# Interface substitutions in a minibinder against a hydrolase protein

A leucine on one helix of the target, a hydrolase protein, lay at the centre of the site, where four side chains of a 94-residue minibinder gathered around it. All structures and binding effects described here were model predictions, and experiments might show otherwise.

Target sequence: MMVNNKNQGTNGGEAYKQKCNAYWESVRFQVELAYLTEGSYSAAARELNRKRVPTMHGANWHPQTVSDAISHYAELDKFNGDY

Starting binder sequence: MTLLERLAEFMFENRGRLAWPRESPEELEEFLEKLHDILKNEFGMSNSDIFRLQMKIVKILKEVFEEFKDEAGEASARDKIAGRVIERLRRLLQ

Predicted starting complex, target first:
Amino acid sequence: MMVNNKNQGTNGGEAYKQKCNAYWESVRFQVELAYLTEGSYSAAARELNRKRVPTMHGANWHPQTVSDAISHYAELDKFNGDY
Amino acid sequence: MTLLERLAEFMFENRGRLAWPRESPEELEEFLEKLHDILKNEFGMSNSDIFRLQMKIVKILKEVFEEFKDEAGEASARDKIAGRVIERLRRLLQ
Repeated sequence: MMVNNKNQGTNGGEAYKQKCNAYWESVRFQVELAYLTEGSYSAAARELNRKRVPTMHGANWHPQTVSDAISHYAELDKFNGDY
Repeated sequence: MTLLERLAEFMFENRGRLAWPRESPEELEEFLEKLHDILKNEFGMSNSDIFRLQMKIVKILKEVFEEFKDEAGEASARDKIAGRVIERLRRLLQ
């Protein structure tokens, strides 16, 4: 089956976005749990690193990474909840 | 059983974990994990709805524990705390 032929003149940005969304959903439970439990982005990042929850690119969690994830989930919910 | 009734049952069953002034992350984590499973499996709630509700529940827990901080060592405090949390949840879910 020939799914993609060289970035196929369609939308390679859409394929990348879909992959990013799949990753964020795969870790959503752990990210949200860490934030709820720890109460801050910094403490949540430490907890996620302690549990070795994977980041998309293999780096450690940082406060900004947690903040970005929470914002992503909030934006996703707003879009889906409205429709 | 309604969501409020189930939450009230859960809060009462787990009132011993409501040692918030000395809270360890593990106790709160276990509390929230069990609650997540109830909300998802028994009520079919989405992850987003669960997260938003749990944020509010954690806020209520913190506020109620602060209200009862001078009584935290008393045996009756856990029942009072559970009751006050349930009262706040009733208002929240209306």

That leucine, target Leu36, was covered by Leu32 from binder helix 2 and by Phe51, Gln54 and Met55 from helix 3. Salt bridges flanked this patch, joining binder Glu29 to target Lys51 and binder Arg52 to target Asp77.

Each candidate was made from and compared with the parent, the best design at that point, and only improvements were carried forward. Residues belong to the binder unless assigned to the target.

## Glu29Val + Val58Trp

Judged against the parent, the Glu29Val + Val58Trp candidate had a looser predicted hold on the target. Glu29 had rested on target Leu33 besides pairing with Lys51, while Val58 in helix 3 had only grazed target Leu36. The candidate could not be placed reliably, and either the lost charge or the added bulk may have been responsible.

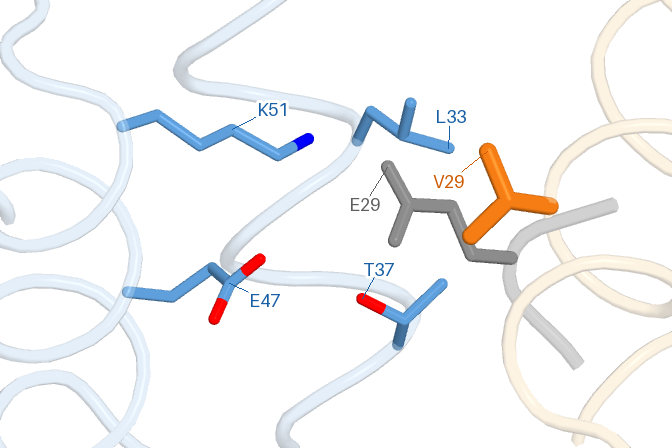
Glu29Val with target Leu33, Thr37, Glu47 and Lys51, showing the old side chain in gray, the new one in orange and target residues in blue. Each close-up shows one of several predicted models, with close polar atoms joined by dashes; the text counts only contacts that most of the models share.

## His36Lys + Met55Phe

Adding His36Lys + Met55Phe was expected to weaken binding. His36 in helix 2 had lain against target Phe29, and Met55 against target Leu36. One substitution removed a ring and the other replaced a flexible chain with one, but their effects were inseparable and the new contacts uncertain.

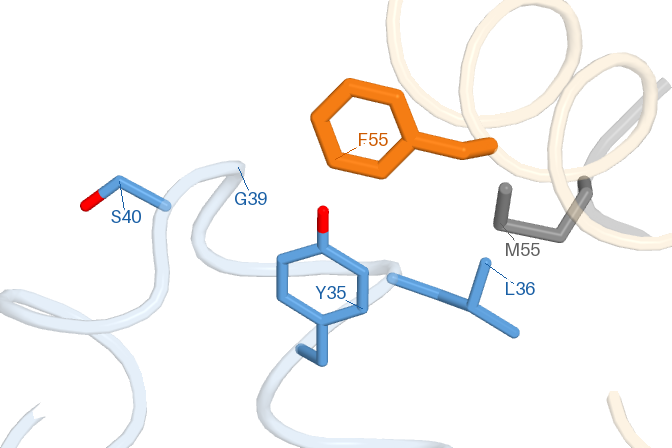
Met55Phe with target Tyr35, Leu36, Gly39 and Ser40.

## Val58Ile

The Val58Ile candidate underperformed the parent in computed binding. Val58 had sat at the fringe of target Leu36, and isoleucine added just one carbon, yet no dependable binding arrangement emerged. That marginal contact did not explain the loss.

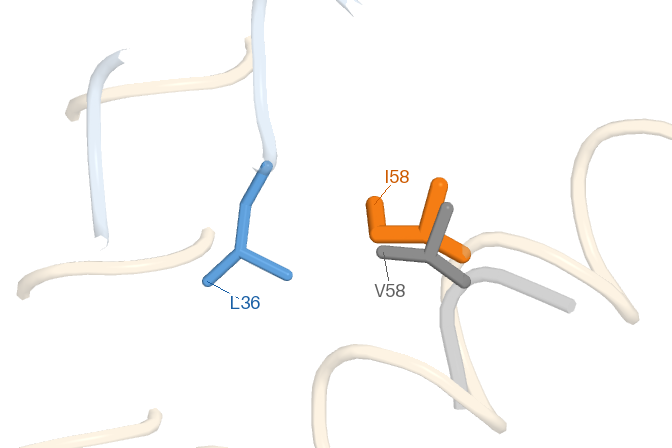
Val58Ile beside target Leu36.

## Pro25Arg

With Pro25Arg, the modelled hold on the target was firmer, and this candidate became the parent. Pro25 in helix 2 had scarcely reached target Thr37 and Glu38, whereas arginine formed salt bridges with target Glu38 and Glu47 and packed against the latter. Pairing with two carboxylates apparently outweighed repulsion from nearby target Arg50.

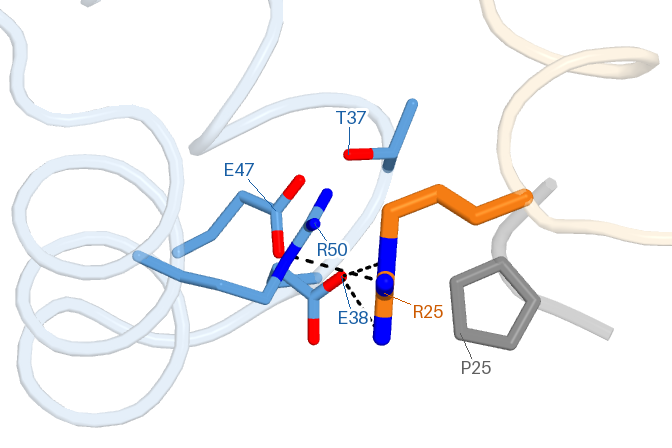
Pro25Arg among target Thr37, Glu38, Glu47 and Arg50.

## His36Trp

Introducing His36Trp was predicted to make binding much weaker. Histidine had fitted against target Phe29, but with tryptophan the binder's position became uncertain. The fused double ring may have been too large for this site.

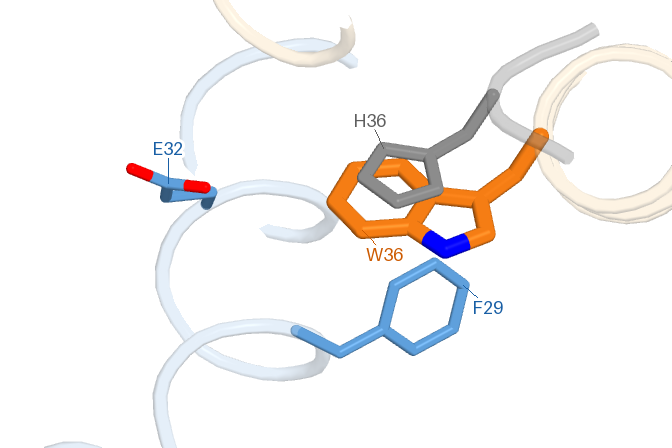
His36Trp with target Phe29 and Glu32.

## Arg17Gln

The computed binding of the Arg17Gln candidate paralleled that of the parent. Neither side chain at this helix 1 position made lasting contact with the target, which probably explained why the charge mattered little. Ser46 gained packing against target Tyr83 without evident benefit, and Arg17 was retained.

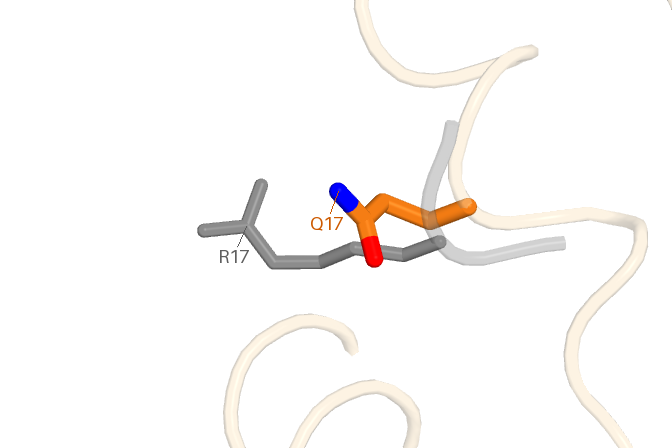
Arg17Gln, with no target residue near enough to be drawn.

## His36Phe

Relative to the parent, His36Phe loosened the predicted hold. Phenylalanine lay against target Phe29 just as histidine had, so the contacts did not account for the difference. The polar character of histidine may have been useful alongside its flat ring.

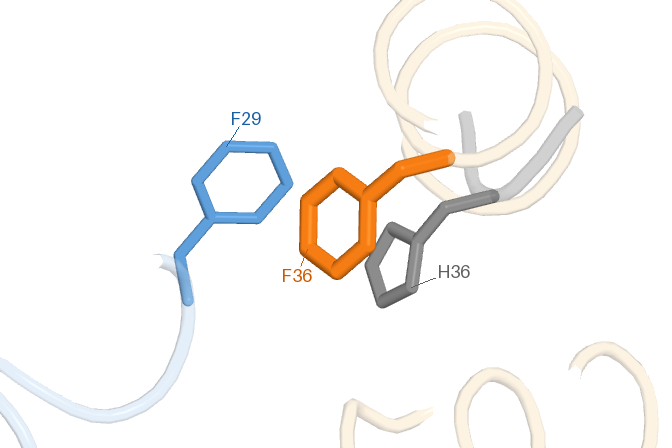
His36Phe beside target Phe29.

## Met55Tyr

Met55Tyr was expected to make binding weaker. In this parent, Met55 touched both target Tyr35 and Leu36, and tyrosine kept the same partners. A flexible thioether chain plausibly followed that surface better than a rigid ring, consistent with the earlier candidate containing Met55Phe.

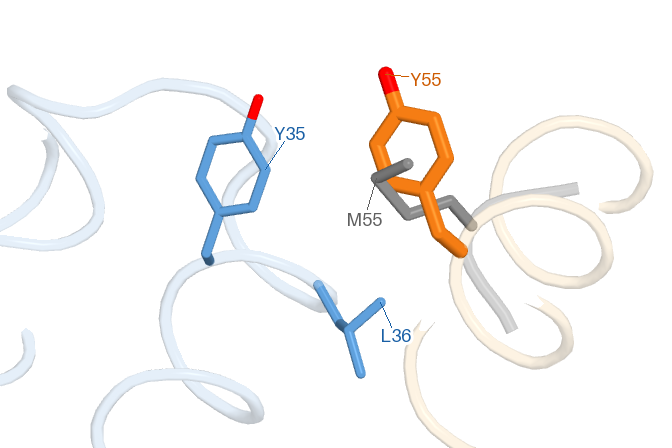
Met55Tyr with target Tyr35 and Leu36.

## Leu32Trp

The Leu32Trp candidate fell short of the parent in modelled binding. Leucine had spanned target Leu33 and Leu36, whereas tryptophan kept only Leu36. Although Glu29 gained a contact with target Thr37, the larger residue seemed a poorer match for the two aliphatic side chains.

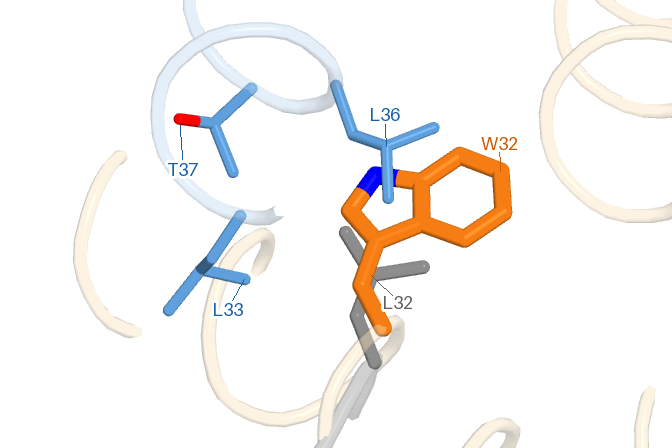
Leu32Trp with target Leu33, Leu36 and Thr37.

## Glu29Arg

Compared with the parent, the Glu29Arg candidate had a far looser predicted hold. Glutamate had paired with target Lys51, despite lying near target Glu47. No trustworthy placement was obtained with arginine, but reversing the charge presumably turned the attraction to that lysine into repulsion.

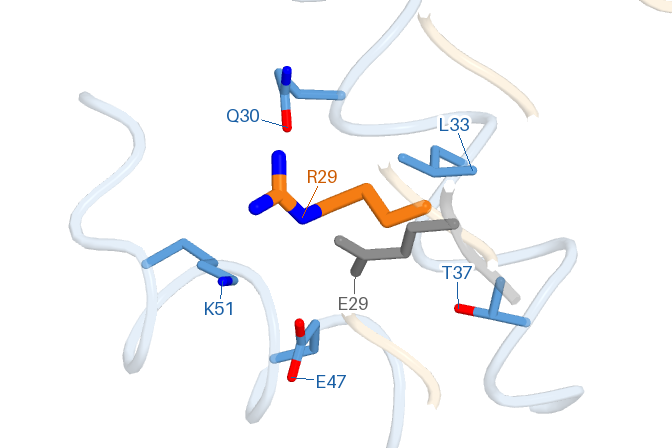
Glu29Arg with target Gln30, Leu33, Thr37, Glu47 and Lys51.

## Glu29Leu + Gln54Met

Adding Glu29Leu + Gln54Met was predicted to weaken binding greatly. The original residues had contacted target Leu33 and Leu36, respectively, yet more hydrophobic replacements left the complex poorly defined. As with valine and arginine at position 29, loss of the salt bridge to target Lys51 was a plausible cause, although Gln54Met could also have contributed.

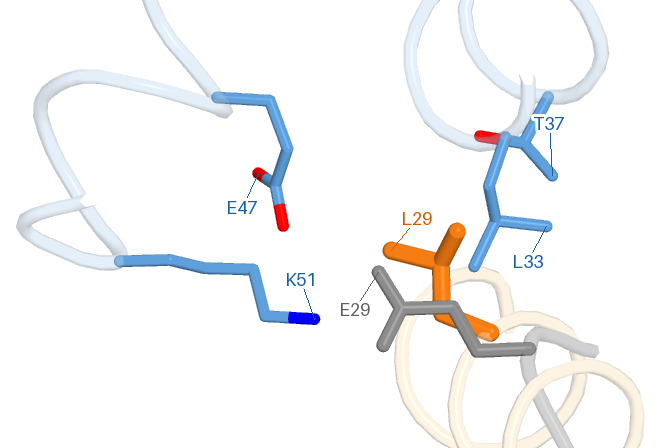
Glu29Leu with target Leu33, Thr37, Glu47 and Lys51.

## Gln54Val

In computed binding, the Gln54Val candidate underperformed the parent by a wide margin. Gln54 had leaned on target Leu36, and the contacts of valine could not be established. A short, branched side chain may have lacked the reach, polarity or helix-forming tendency of glutamine.

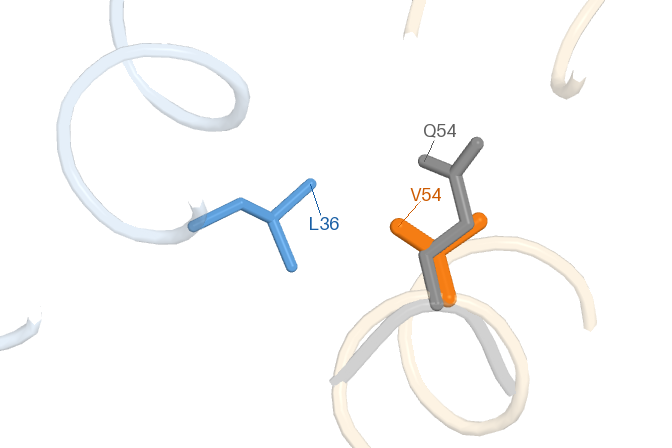
Gln54Val beside target Leu36, with the candidate superimposed on the parent's pose.

## Asn47His

The predicted hold of the Asn47His candidate was neither firmer nor looser than the parent's. Asn47 in helix 3 had packed against target Arg28 and formed a hydrogen bond to target Asp82. Histidine preserved only the packing, suggesting that this bond was dispensable. The parent was unchanged.

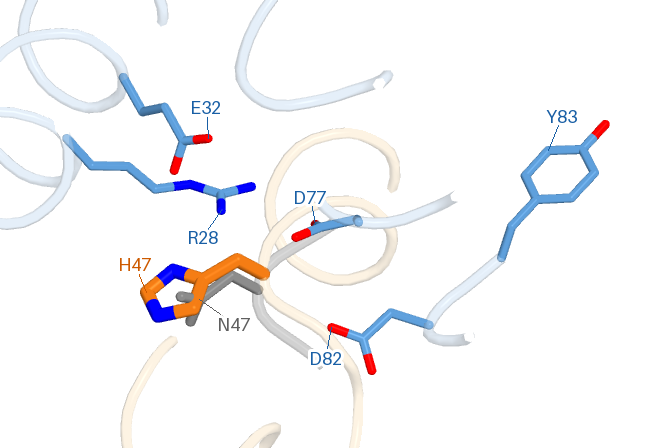
Asn47His with target Arg28, Glu32, Asp77, Asp82 and Tyr83.

## Asn47Lys

Introducing Asn47Lys was expected to weaken binding. Lysine kept neither of the contacts with target Arg28 and Asp82, found no stable alternative, and the binder sat differently on the target. A positive charge beside that arginine may have been unfavorable, even with acidic residues nearby.

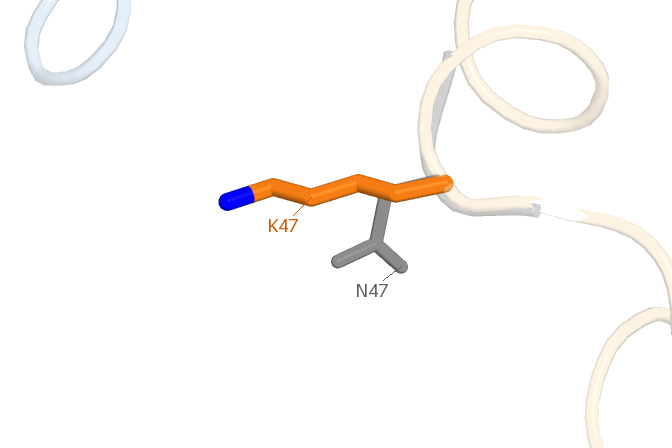
Asn47Lys, with the parent superimposed on the new pose and no target residue near enough to be drawn.

## Glu33Ile + Asn47Gln

The Glu33Ile + Asn47Gln candidate far outperformed the parent in predicted binding, and both substitutions were carried forward. In helix 2, Glu33 had lain across target Phe29 and Leu33; isoleucine touched only the latter but removed a charge from this hydrophobic surface. Glutamine, one methylene longer than asparagine, stayed against target Arg28 and formed a hydrogen bond to target Glu32 instead of Asp82.

Elsewhere, Arg52 regained its salt bridge to target Asp77, which the parent had lacked, and Arg25 lost its packing against target Glu47. Easier burial at position 33 or a better placed amide at position 47 could have supplied the gain, but neither substitution was examined alone.

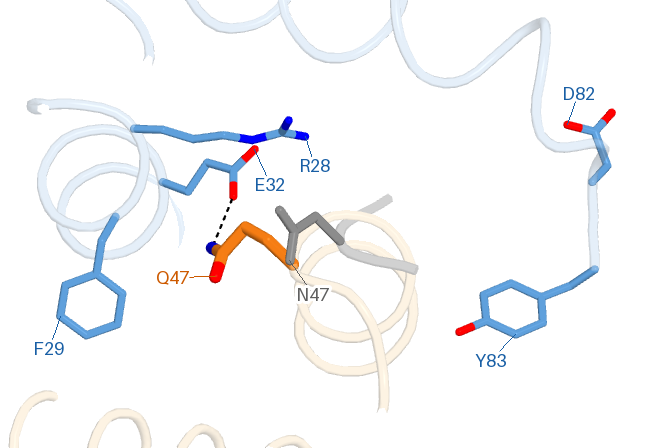
Asn47Gln with target Arg28, Phe29, Glu32, Asp82 and Tyr83.

## His36Tyr

Judged against the new parent, His36Tyr left the modelled hold about the same and was not adopted. Tyrosine preserved the contact with target Phe29. A single ring bearing a polar group thus seemed to suit this position, although lysine, tryptophan and phenylalanine had been examined in different parents.

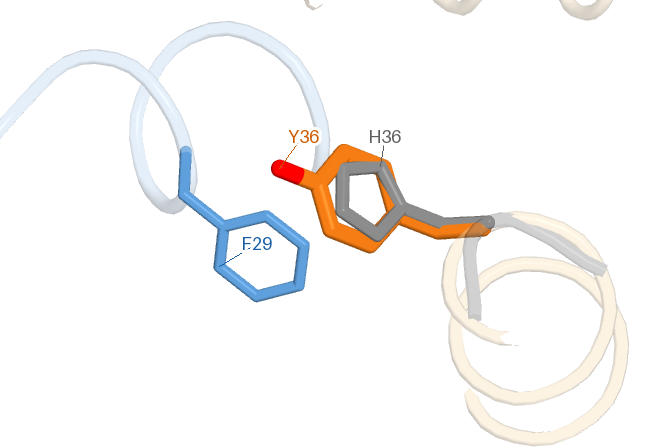
His36Tyr beside target Phe29.

## Lys56Thr

Adding Lys56Thr was expected to make no appreciable difference to binding. Lys56 in helix 3 had only brushed target Tyr83, and threonine made no persistent contact, so little appeared to depend on this position. Lysine was retained.

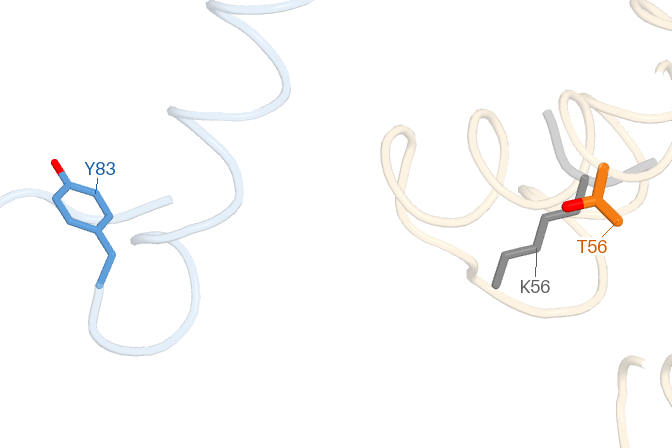
Lys56Thr near target Tyr83.

## Ser48Gln

The Ser48Gln candidate roughly matched the parent in computed binding and was not kept. Ser48 in helix 3 had formed hydrogen bonds to target Arg28 and Asp77. Glutamine retained the first and packed against target Ala74 and Asp77, in what may have been an even exchange.

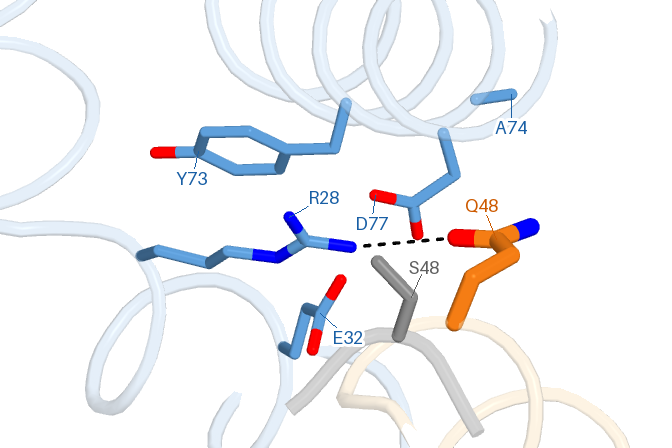
Ser48Gln with target Arg28, Glu32, Tyr73, Ala74 and Asp77.

## Ser48Gly

Ser48Gly gave a firmer predicted hold than the parent and was carried forward. Glycine gave up both hydrogen bonds and only skimmed target Arg28 and Asp77, while Arg52 came close to the like charge of target Arg28. These contacts did not explain the improvement. Removing the side chain possibly let the helix settle more comfortably or avoided the cost of stripping water from a polar group.

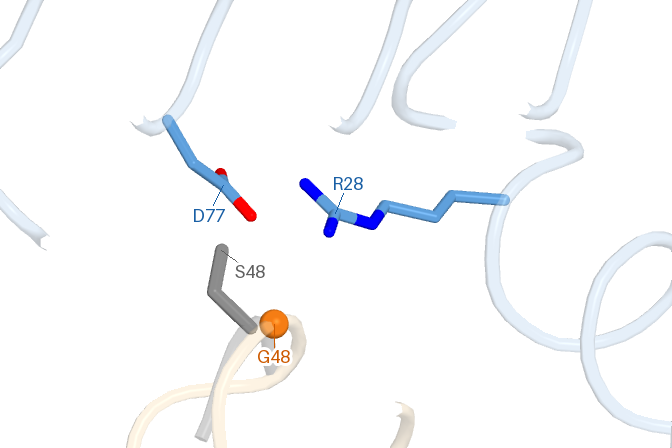
Ser48Gly with target Arg28 and Asp77.

## Pro25Arg + Glu33Ile + Asn47Gln + Ser48Gly

The best design of the series combined these four substitutions. Its predicted binding was far better than that of the starting binder, and its interface was modelled with confidence.

Final binder sequence: MTLLERLAEFMFENRGRLAWPRESREELEEFLIKLHDILKNEFGMSQGDIFRLQMKIVKILKEVFEEFKDEAGEASARDKIAGRVIERLRRLLQ

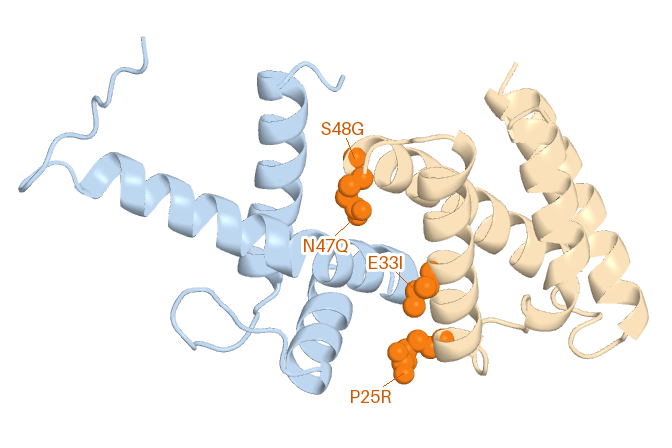
The whole final complex, with the target in pale blue, the binder in pale orange and side chains that differ from the start as orange spheres.

## What the predictions favored at this site

At the centre, the predictions favored close, moderately sized packing around target Leu33 and Leu36: leucine at position 32, glutamine at 54 and flexible methionine at 55. Phe51, which touched target Glu32, Tyr35, Leu36 and Ile70, and Leu28, against target Thr37, completed this surface but were never varied. Opposite target Phe29, position 36 was best served by a single polar ring, histidine or tyrosine.

At the edges, they favored complementary charges, with Arg25 reaching target Glu38 and Glu47 and Glu29 paired with target Lys51. Arg52, also unvaried, bridged to target Asp77. Hydrophobic Ile33 and hydrogen-bonding Gln47 were favored as a pair, and glycine was preferred at position 48, whereas the substitutions at 17 and 56 mattered little.

The predictions argued against removing the negative charge at position 29, placing lysine at 47, shortening 54 to valine, or using phenylalanine or tryptophan at 36. They also disfavored extra bulk around target Leu36, since every candidate that enlarged position 32, 55 or 58 was predicted to bind more weakly than its parent.